# Substitutions in a minibinder against a Flavobacteriaceae OB-fold protein

Target sequence: MEAKPEVYLNAETLISHFKNKDENFLEAEKIVSIEGTIKEINSLNNRMTILLEGGVDESACVICDMQTDQTKGLKKFKPKDTIRLKGVFKGFLKDAIFLNCVISQRKINE

Starting binder sequence: SASGLSSEQRKKIRLLIDRYIVAARVYKSRAKSEKGEKRKKALKKIIKELGKEFLKSMEEAGITIEDLDEEELEEILKALEEEEEED

Co-folded model of the target and the binder:
């Protein structure tokens, strides 16, 4: 069964809360639909990771570790494109960390 | 066995490990866009910073390295190693 998102967020909004030390804004292990502008697409050992921009002049970003079956869907995306992903929030270090991410097709084309 | 650790502490350990493994993978991948000596310097800096932050997070949670089981320890050590340090 596909889990439905519990929260819908913009990457800049999530990072803004982190910068303001509002760590209770989002609990770890929540399933989140996160939208943002792609800063970078990384590929290593058949693993893809999408970095979403955290805002103007903001070095912190949202790191989205993609499920391995998402590689084909990611081929049409490139930096500066807008994308919406669904994943499990794992907390913050210097950046927000999401695991088990998939591309959400409900929002980007509509 | 689970001697001495609360259920909350076990969940925190898993959460920290998951977080740091993903972060290490991404940060090391970004450093590999550099070349030669710049790449080696960037990797060393990233690993050092992540190691310090991991230890700080564990300390804040009241957790020590010895609280990690063997598999958990291997996961985090592998993530915090330079892949090219064998020469």
């Amino acid at each position: 069964m596909e889990a439905k998102p519990e929260v819908y967020l913009n990457a800049e909004t999530l990072i803004s809360h982190f910068k303001n030390k509002d760590e209770n804004f989002l609990e770890a292990e929540k399933i989140v639909s996160i939208e943002g502008t792609i800063k970078e697409i990384n590929s290593l050992n058949n693993r893809m990771t999408i970095l979403l921009e955290g805002g103007v002049d903001e070095s912190a970003c949202v790191i989205c570790d993609m499920q391995t079956d998402q590689t084909k869907g990611l081929k049409k995306f490139k930096p500066k494109d807008t994308i919406r992903l669904k994943g499990v929030f794992k907390g913050f270090l210097k950046d927000a960390i999401f695991l088990n991410c998939v591309i959400s097709q409900r929002k980007i084309n509509e | 066995s689970a001697s001495g650790l609360s259920s909350e502490q076990r969940k925190k350990i898993r959460l920290l490990i998951d977080r740091y493994i993903v972060a290490a993978r991404v940060y090391k991948s970004r450093a590999k866009s550099e070349k030669g000596e710049k790449r080696k310097k960037a990797l060393k800096k990233i690993i050092k910073e992540l190691g310090k932050e991991f230890l700080k997070s564990m300390e804040e949670a009241g957790i020590t390295i010895e609280d990690l089981d063997e598999e958990e320890l291997e996961e985090i050590l592998k993530a915090l190693e330079e892949e090219e340090e064998e020469d």

The target was an OB-fold nucleic acid binding domain-containing protein from Flavobacteriaceae. Helix 1 of the 87-residue binder lay across strands bearing target L44, T49, L51, I63, I97 and L99, with charged E40, R47, D65 and K90 nearby. Helices 1 and 2 both reached the target's F92–D95 loop.

All structures and effects on binding were computed predictions, not measurements. Each round modified the template, meaning the best design up to that point.

## Round 1: L50D

L50D in helix 2 was predicted to be tolerated. The leucine had only grazed target L93, and the aspartate found no stable partner, suggesting that there was little packing at this position to lose. The template was unchanged.

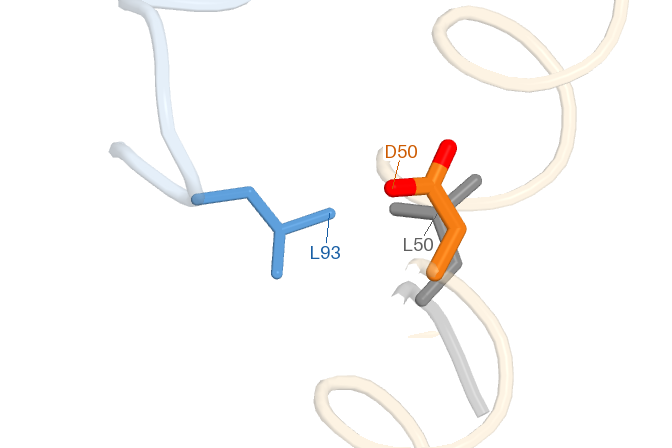
L50D beside target L93, with the old side chain in gray, the new one in orange and the target in blue. Each close-up shows one of several predicted models, with close polar atoms joined by dashes; the text counts only contacts that most of the models share.

## Round 2: R19A/V22T

R19A/V22T in helix 1 left predicted affinity about level and was not kept. A19 still touched target L93 but lost the arginine's contact with I97 and its hydrogen bond to the K90 backbone. T22, similar in shape to valine, stayed against target I97 and L99 while losing D65.

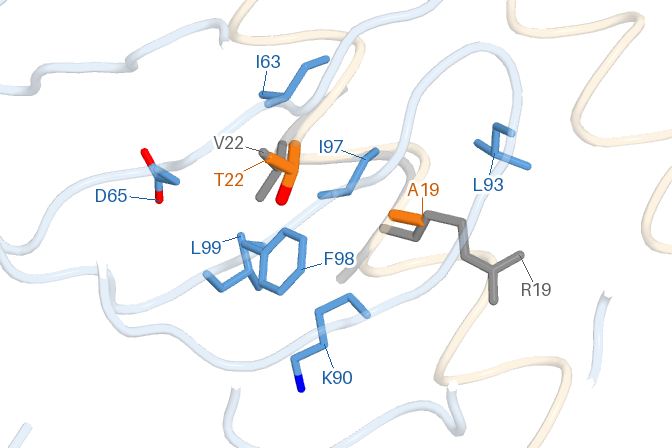
R19A/V22T with target D65, K90, L93, I97 and L99.

## Round 3: R25L/R30S

Predicted affinity fell with R25L/R30S in helix 1, and the pair was discarded. R25 had formed a salt bridge with target D65, and R30 another with target E40. The variant could not be placed reliably, possibly because both charge pairs were gone.

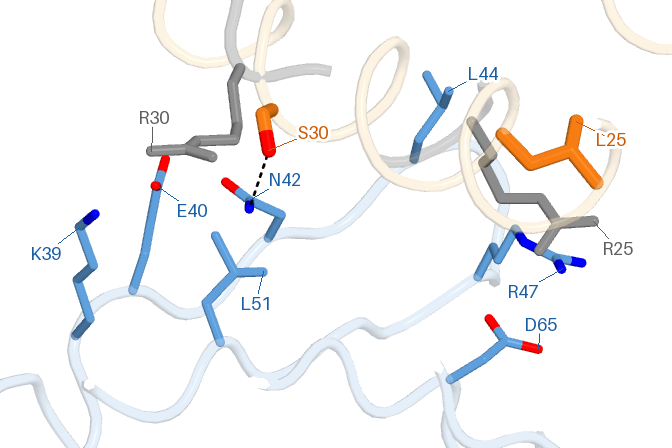
R25L/R30S with target E40, L44, R47, L51 and D65.

## Round 4: S57Q

S57Q in helix 2 had a large positive predicted effect and entered the template. Serine had made no lasting contact, whereas glutamine hydrogen-bonded to the backbone of target F92, probably thanks to its longer reach. Elsewhere, binder S29 gained a hydrogen bond to target N42, and binder L50 settled against target L93.

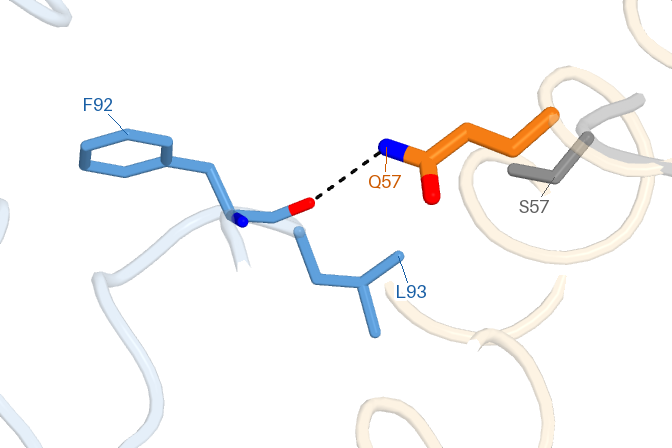
S57Q with target F92 and L93.

## Round 5: S29V

The predicted effect of S29V in helix 1 was neutral, so serine stayed. Valine exchanged the hydrogen bond to target N42 for packing against that residue and kept contact with L44. The two kinds of interaction may have been of similar worth here.

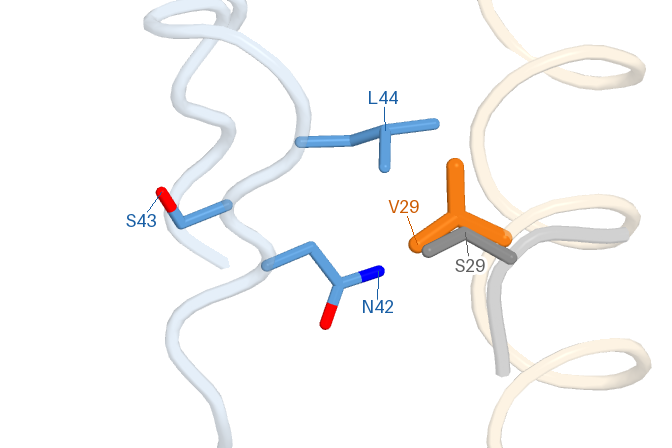
S29V with target N42, S43 and L44.

## Round 6: Y27F/E49L

Y27F/E49L was predicted to be severely damaging and was dropped. It removed the helix 1 hydroxyl that hydrogen-bonded to target D95 and the helix 2 carboxylate that paired with target K94. No dependable binding geometry emerged. These charged loop residues may need polar partners, although the two losses could not be separated.

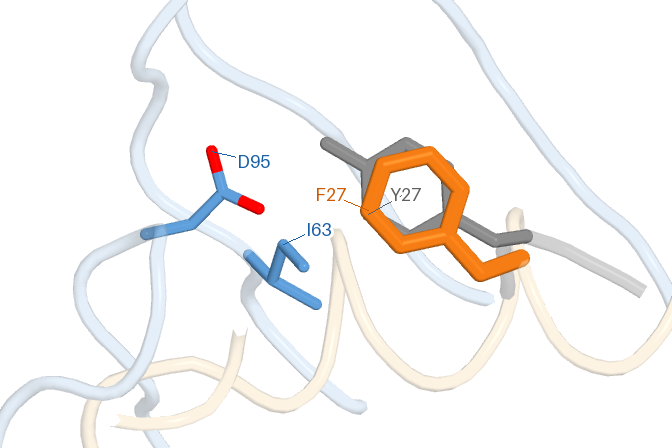
Y27F with target I63 and D95, the variant overlaid on the earlier design's pose.

## Round 7: D18E

With D18E in helix 1, predicted affinity held steady, and the template stood. Glutamate preserved the salt bridge to target K90 and the contact with L99, though it approached the like charge of target E29. Either acid seemed able to serve the lysine.

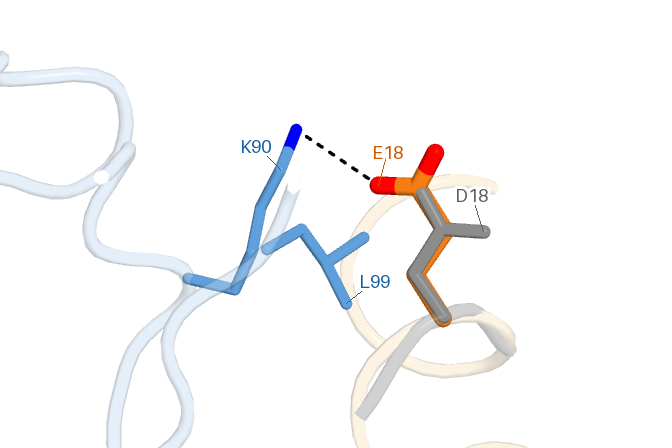
D18E with target K90 and L99.

## Round 8: Y20F

Y20F in helix 1 had a negative predicted effect, so tyrosine was retained. Both rings rested on target L93. Binder S29 lost its hydrogen bond to target N42, but the local contacts did not explain why the hydroxyl mattered.

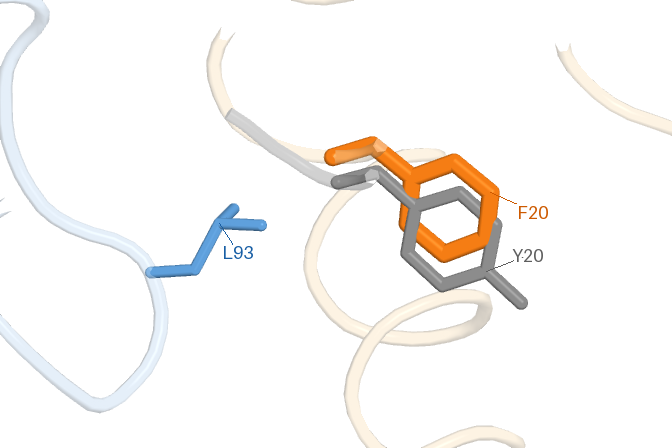
Y20F with target L93.

## Round 9: A23Q/R30I

A23Q/R30I in helix 1 was predicted to be damaging and was set aside. Where alanine had scarcely reached the target, Q23 pressed against L93 and I97 and hydrogen-bonded to the K94 and D95 backbone. I30 lost the salt bridge to target E40 and met N42, T49 and I63 instead. The binder shifted, and its L15 and D18 lost packing, so the new contacts may have come at the expense of overall fit.

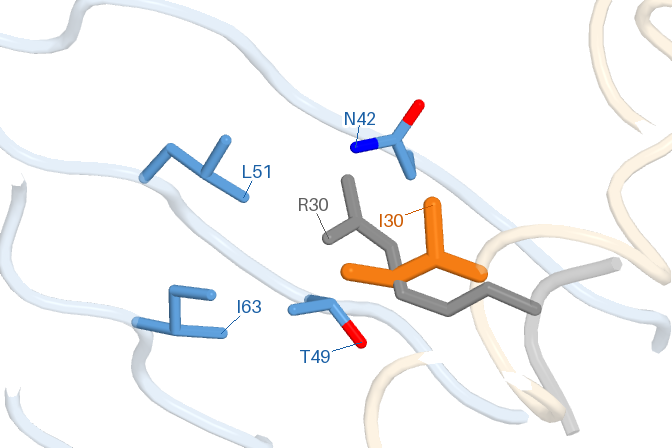
R30I with target N42, T49, L51 and I63, the old binder overlaid on the new pose.

## Round 10: A23F/R25N

Predicted affinity fell sharply with A23F/R25N, and neither was kept. F23 lay against target L93, D95 and I97, while the shorter N25 lost target L44 and only brushed R47. Binder L15 and D18 again lost packing, hinting that bulk at position 23 disturbed helix 1, though neither substitution was tested alone.

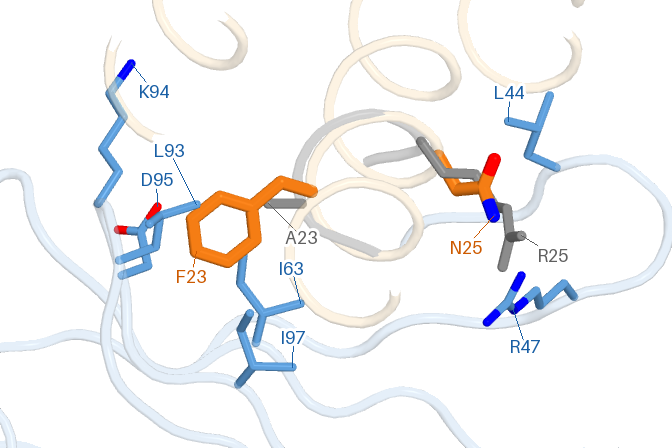
A23F/R25N with target L44, R47, L93, D95 and I97.

## Round 11: A23S/E49L

The predicted effect of A23S/E49L was negative, leaving the template as it was. S23, like alanine, made only glancing contact with target L93 and I97. L49 gave up the salt bridge to target K94 and found no replacement. That loss was a plausible cause, consistent with round 6, but a cost from serine could not be excluded.

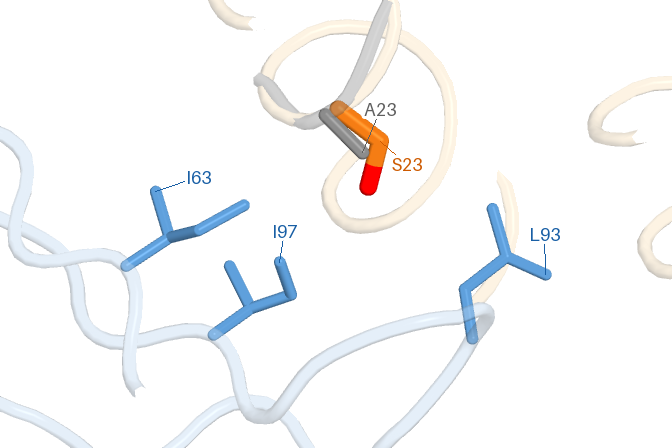
A23S with target I63, L93 and I97.

## Round 12: V22T/E53K

V22T/E53K was predicted to be advantageous and was carried forward. T22 kept valine's contacts with target I97 and L99. In helix 2, K53 retained contact with target L93 and added K94, presumably through its long aliphatic stem, since the charges were alike. These small differences did not establish which substitution helped.

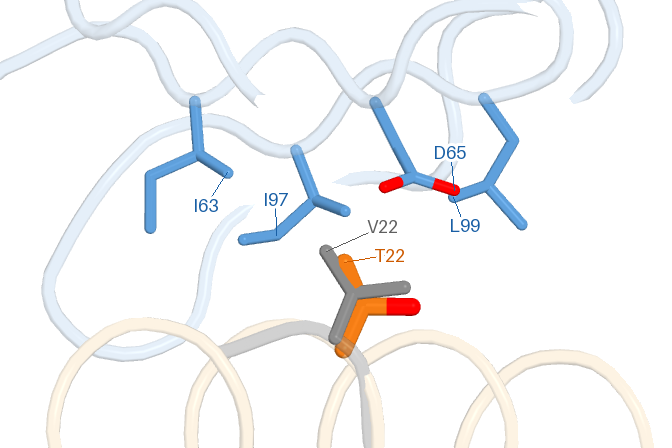
V22T with target I63, D65, I97 and L99.

## Round 13: R19E/K53R

R19E/K53R had a strongly negative predicted effect and was discarded. R19 had hydrogen-bonded to the target K90 backbone and lain against G91 and I97, while K53 had touched target L93 and K94. The variant's placement was uncertain. Since alanine at 19 had been tolerated in round 2, charge reversal seemed a likelier cause than the missing hydrogen bond, though R53 may have contributed.

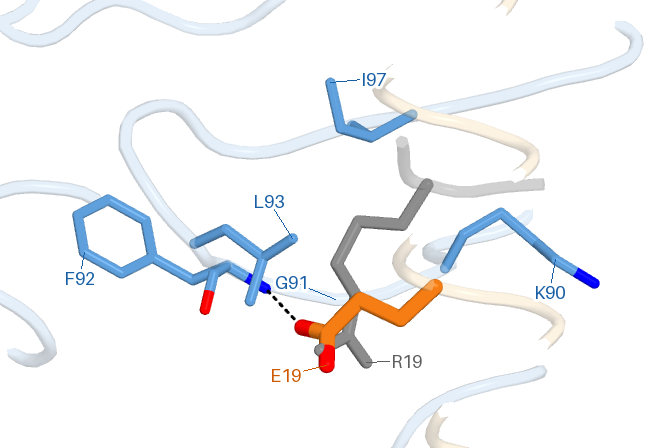
R19E with target K90, G91, F92, L93 and I97.

## Round 14: L15T/R25W

Predicted affinity rose with L15T/R25W in helix 1, and both joined the template. T15 traded contact with target A28 for a hydrogen bond to E29 while staying against K90. W25 replaced a positive charge near target R47 with a broad ring that covered L44, R47 and T49. Binder D18 also regained its salt bridge to target K90. Either substitution, or both, could have produced the gain.

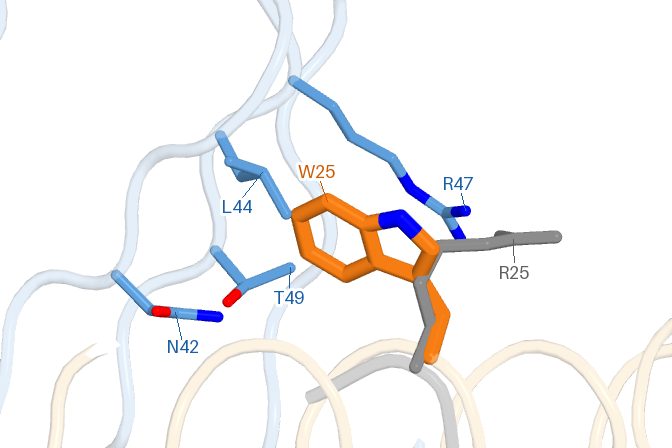
R25W with target N42, L44, R47 and T49.

## Round 15: Y20F/S29V

Y20F/S29V was predicted to be tolerated but was not adopted. F20 remained on target L93, and V29 kept target L44 without the hydrogen bond to N42. The predicted cost of Y20F in round 8 did not recur, suggesting that it depended on the surrounding sequence.

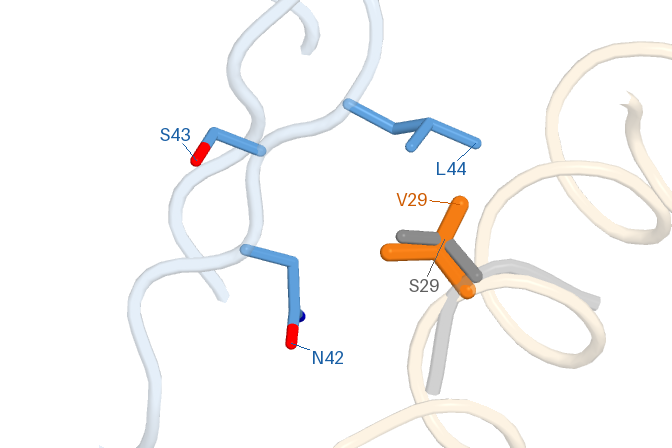
S29V with target N42, S43 and L44.

## Round 16: R30K

R30K made little difference to predicted affinity, and arginine stayed. Lysine maintained the salt bridge to target E40 but no longer touched L51 or sat near the like charge of K39. Pairing with target E40 thus appeared to be this position's main role, in keeping with the predicted losses for the pairs containing S30 or I30.

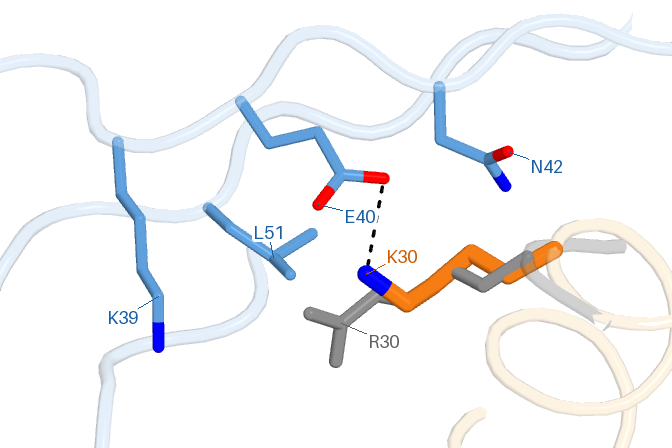
R30K with target K39, E40, N42 and L51.

## Round 17: L50D/E81A

The predicted effect of L50D/E81A was neutral, and the template was retained. D50 still met target L93 and added a hydrogen bond to the K94 backbone, perhaps offsetting the cost of placing a charge beside leucine. Binder position 81, in helix 3, had no persistent target contact with either side chain.

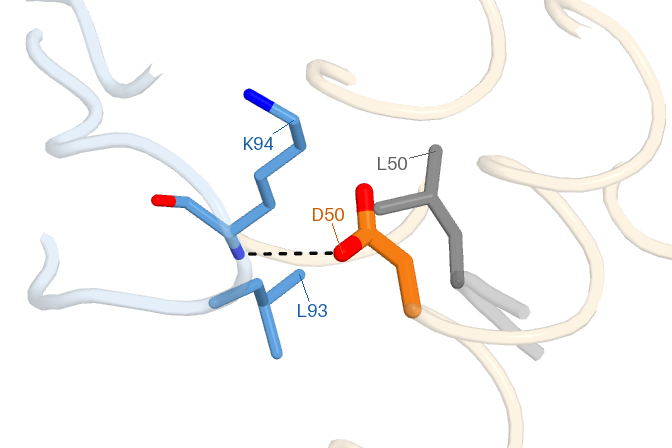
L50D with target L93 and K94.

## Round 18: R30K/L50D

R30K/L50D left predicted affinity essentially unchanged and was not carried forward. K30 again paired with target E40 while losing L51, and D50 again hydrogen-bonded to the target K94 backbone. Target I97 gained contact with binder A23 but lost it with binder R19, so gains and losses may have balanced.

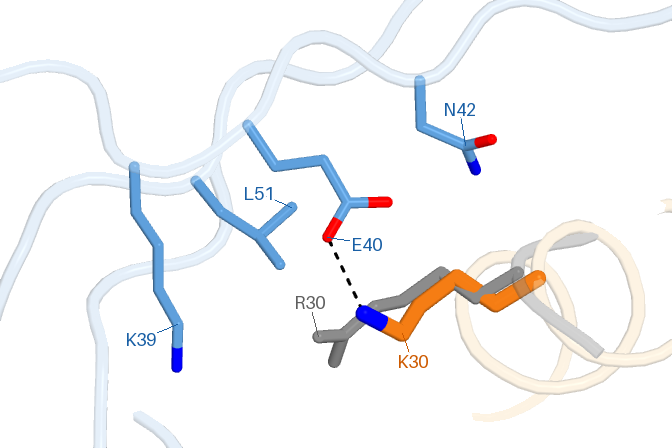
R30K with target K39, E40, N42 and L51.

## L15T/V22T/R25W/E53K/S57Q

The best design was the template from round 14. It carried these five substitutions, had a confidently modelled interface, and far exceeded the starting binder in predicted affinity.

Final binder sequence: SASGLSSEQRKKIRTLIDRYITAAWVYKSRAKSEKGEKRKKALKKIIKELGKKFLKQMEEAGITIEDLDEEELEEILKALEEEEEED

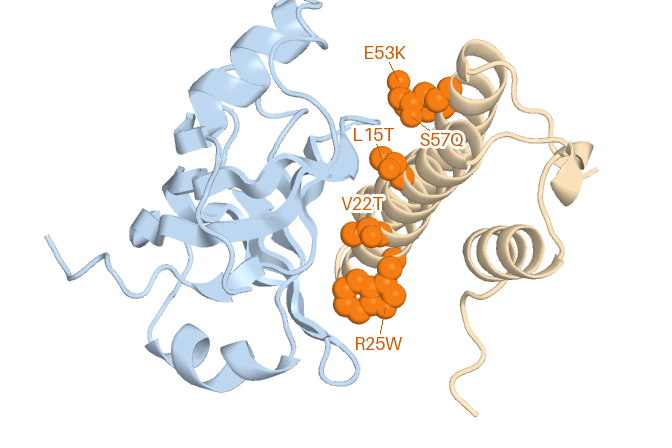
The final complex, with the target in pale blue, the binder in pale orange and side chains that differ from the start as orange spheres.

## What the predictions favored

At the target's F92–D95 loop, the predictions favored polar side chains long enough to reach their partners. Binder Q57, hydrogen-bonded to the target F92 backbone, gave the only gain traced to a single substitution. Paired substitutions supported keeping binder E49 opposite target K94 and, less directly, Y27 opposite target D95. Binder Y20, L50 and K53 surrounded target L93.

Along the strands, the preferred design placed a small branched residue at binder position 22 against target I97 and L99, V26 against target T49 and I63, and a large aromatic at 25 over target L44, R47 and T49. Its polar contacts came from a hydroxyl at 15 for target E29, an acid at 18 for target K90, and arginine or lysine at 30 for target E40. Binder position 29 accepted valine, and 50 accepted aspartate.

The predictions argued against an acid at binder position 19, bulk at 23 and loss of charge at 30 or 49, although each was seen only alongside a second substitution.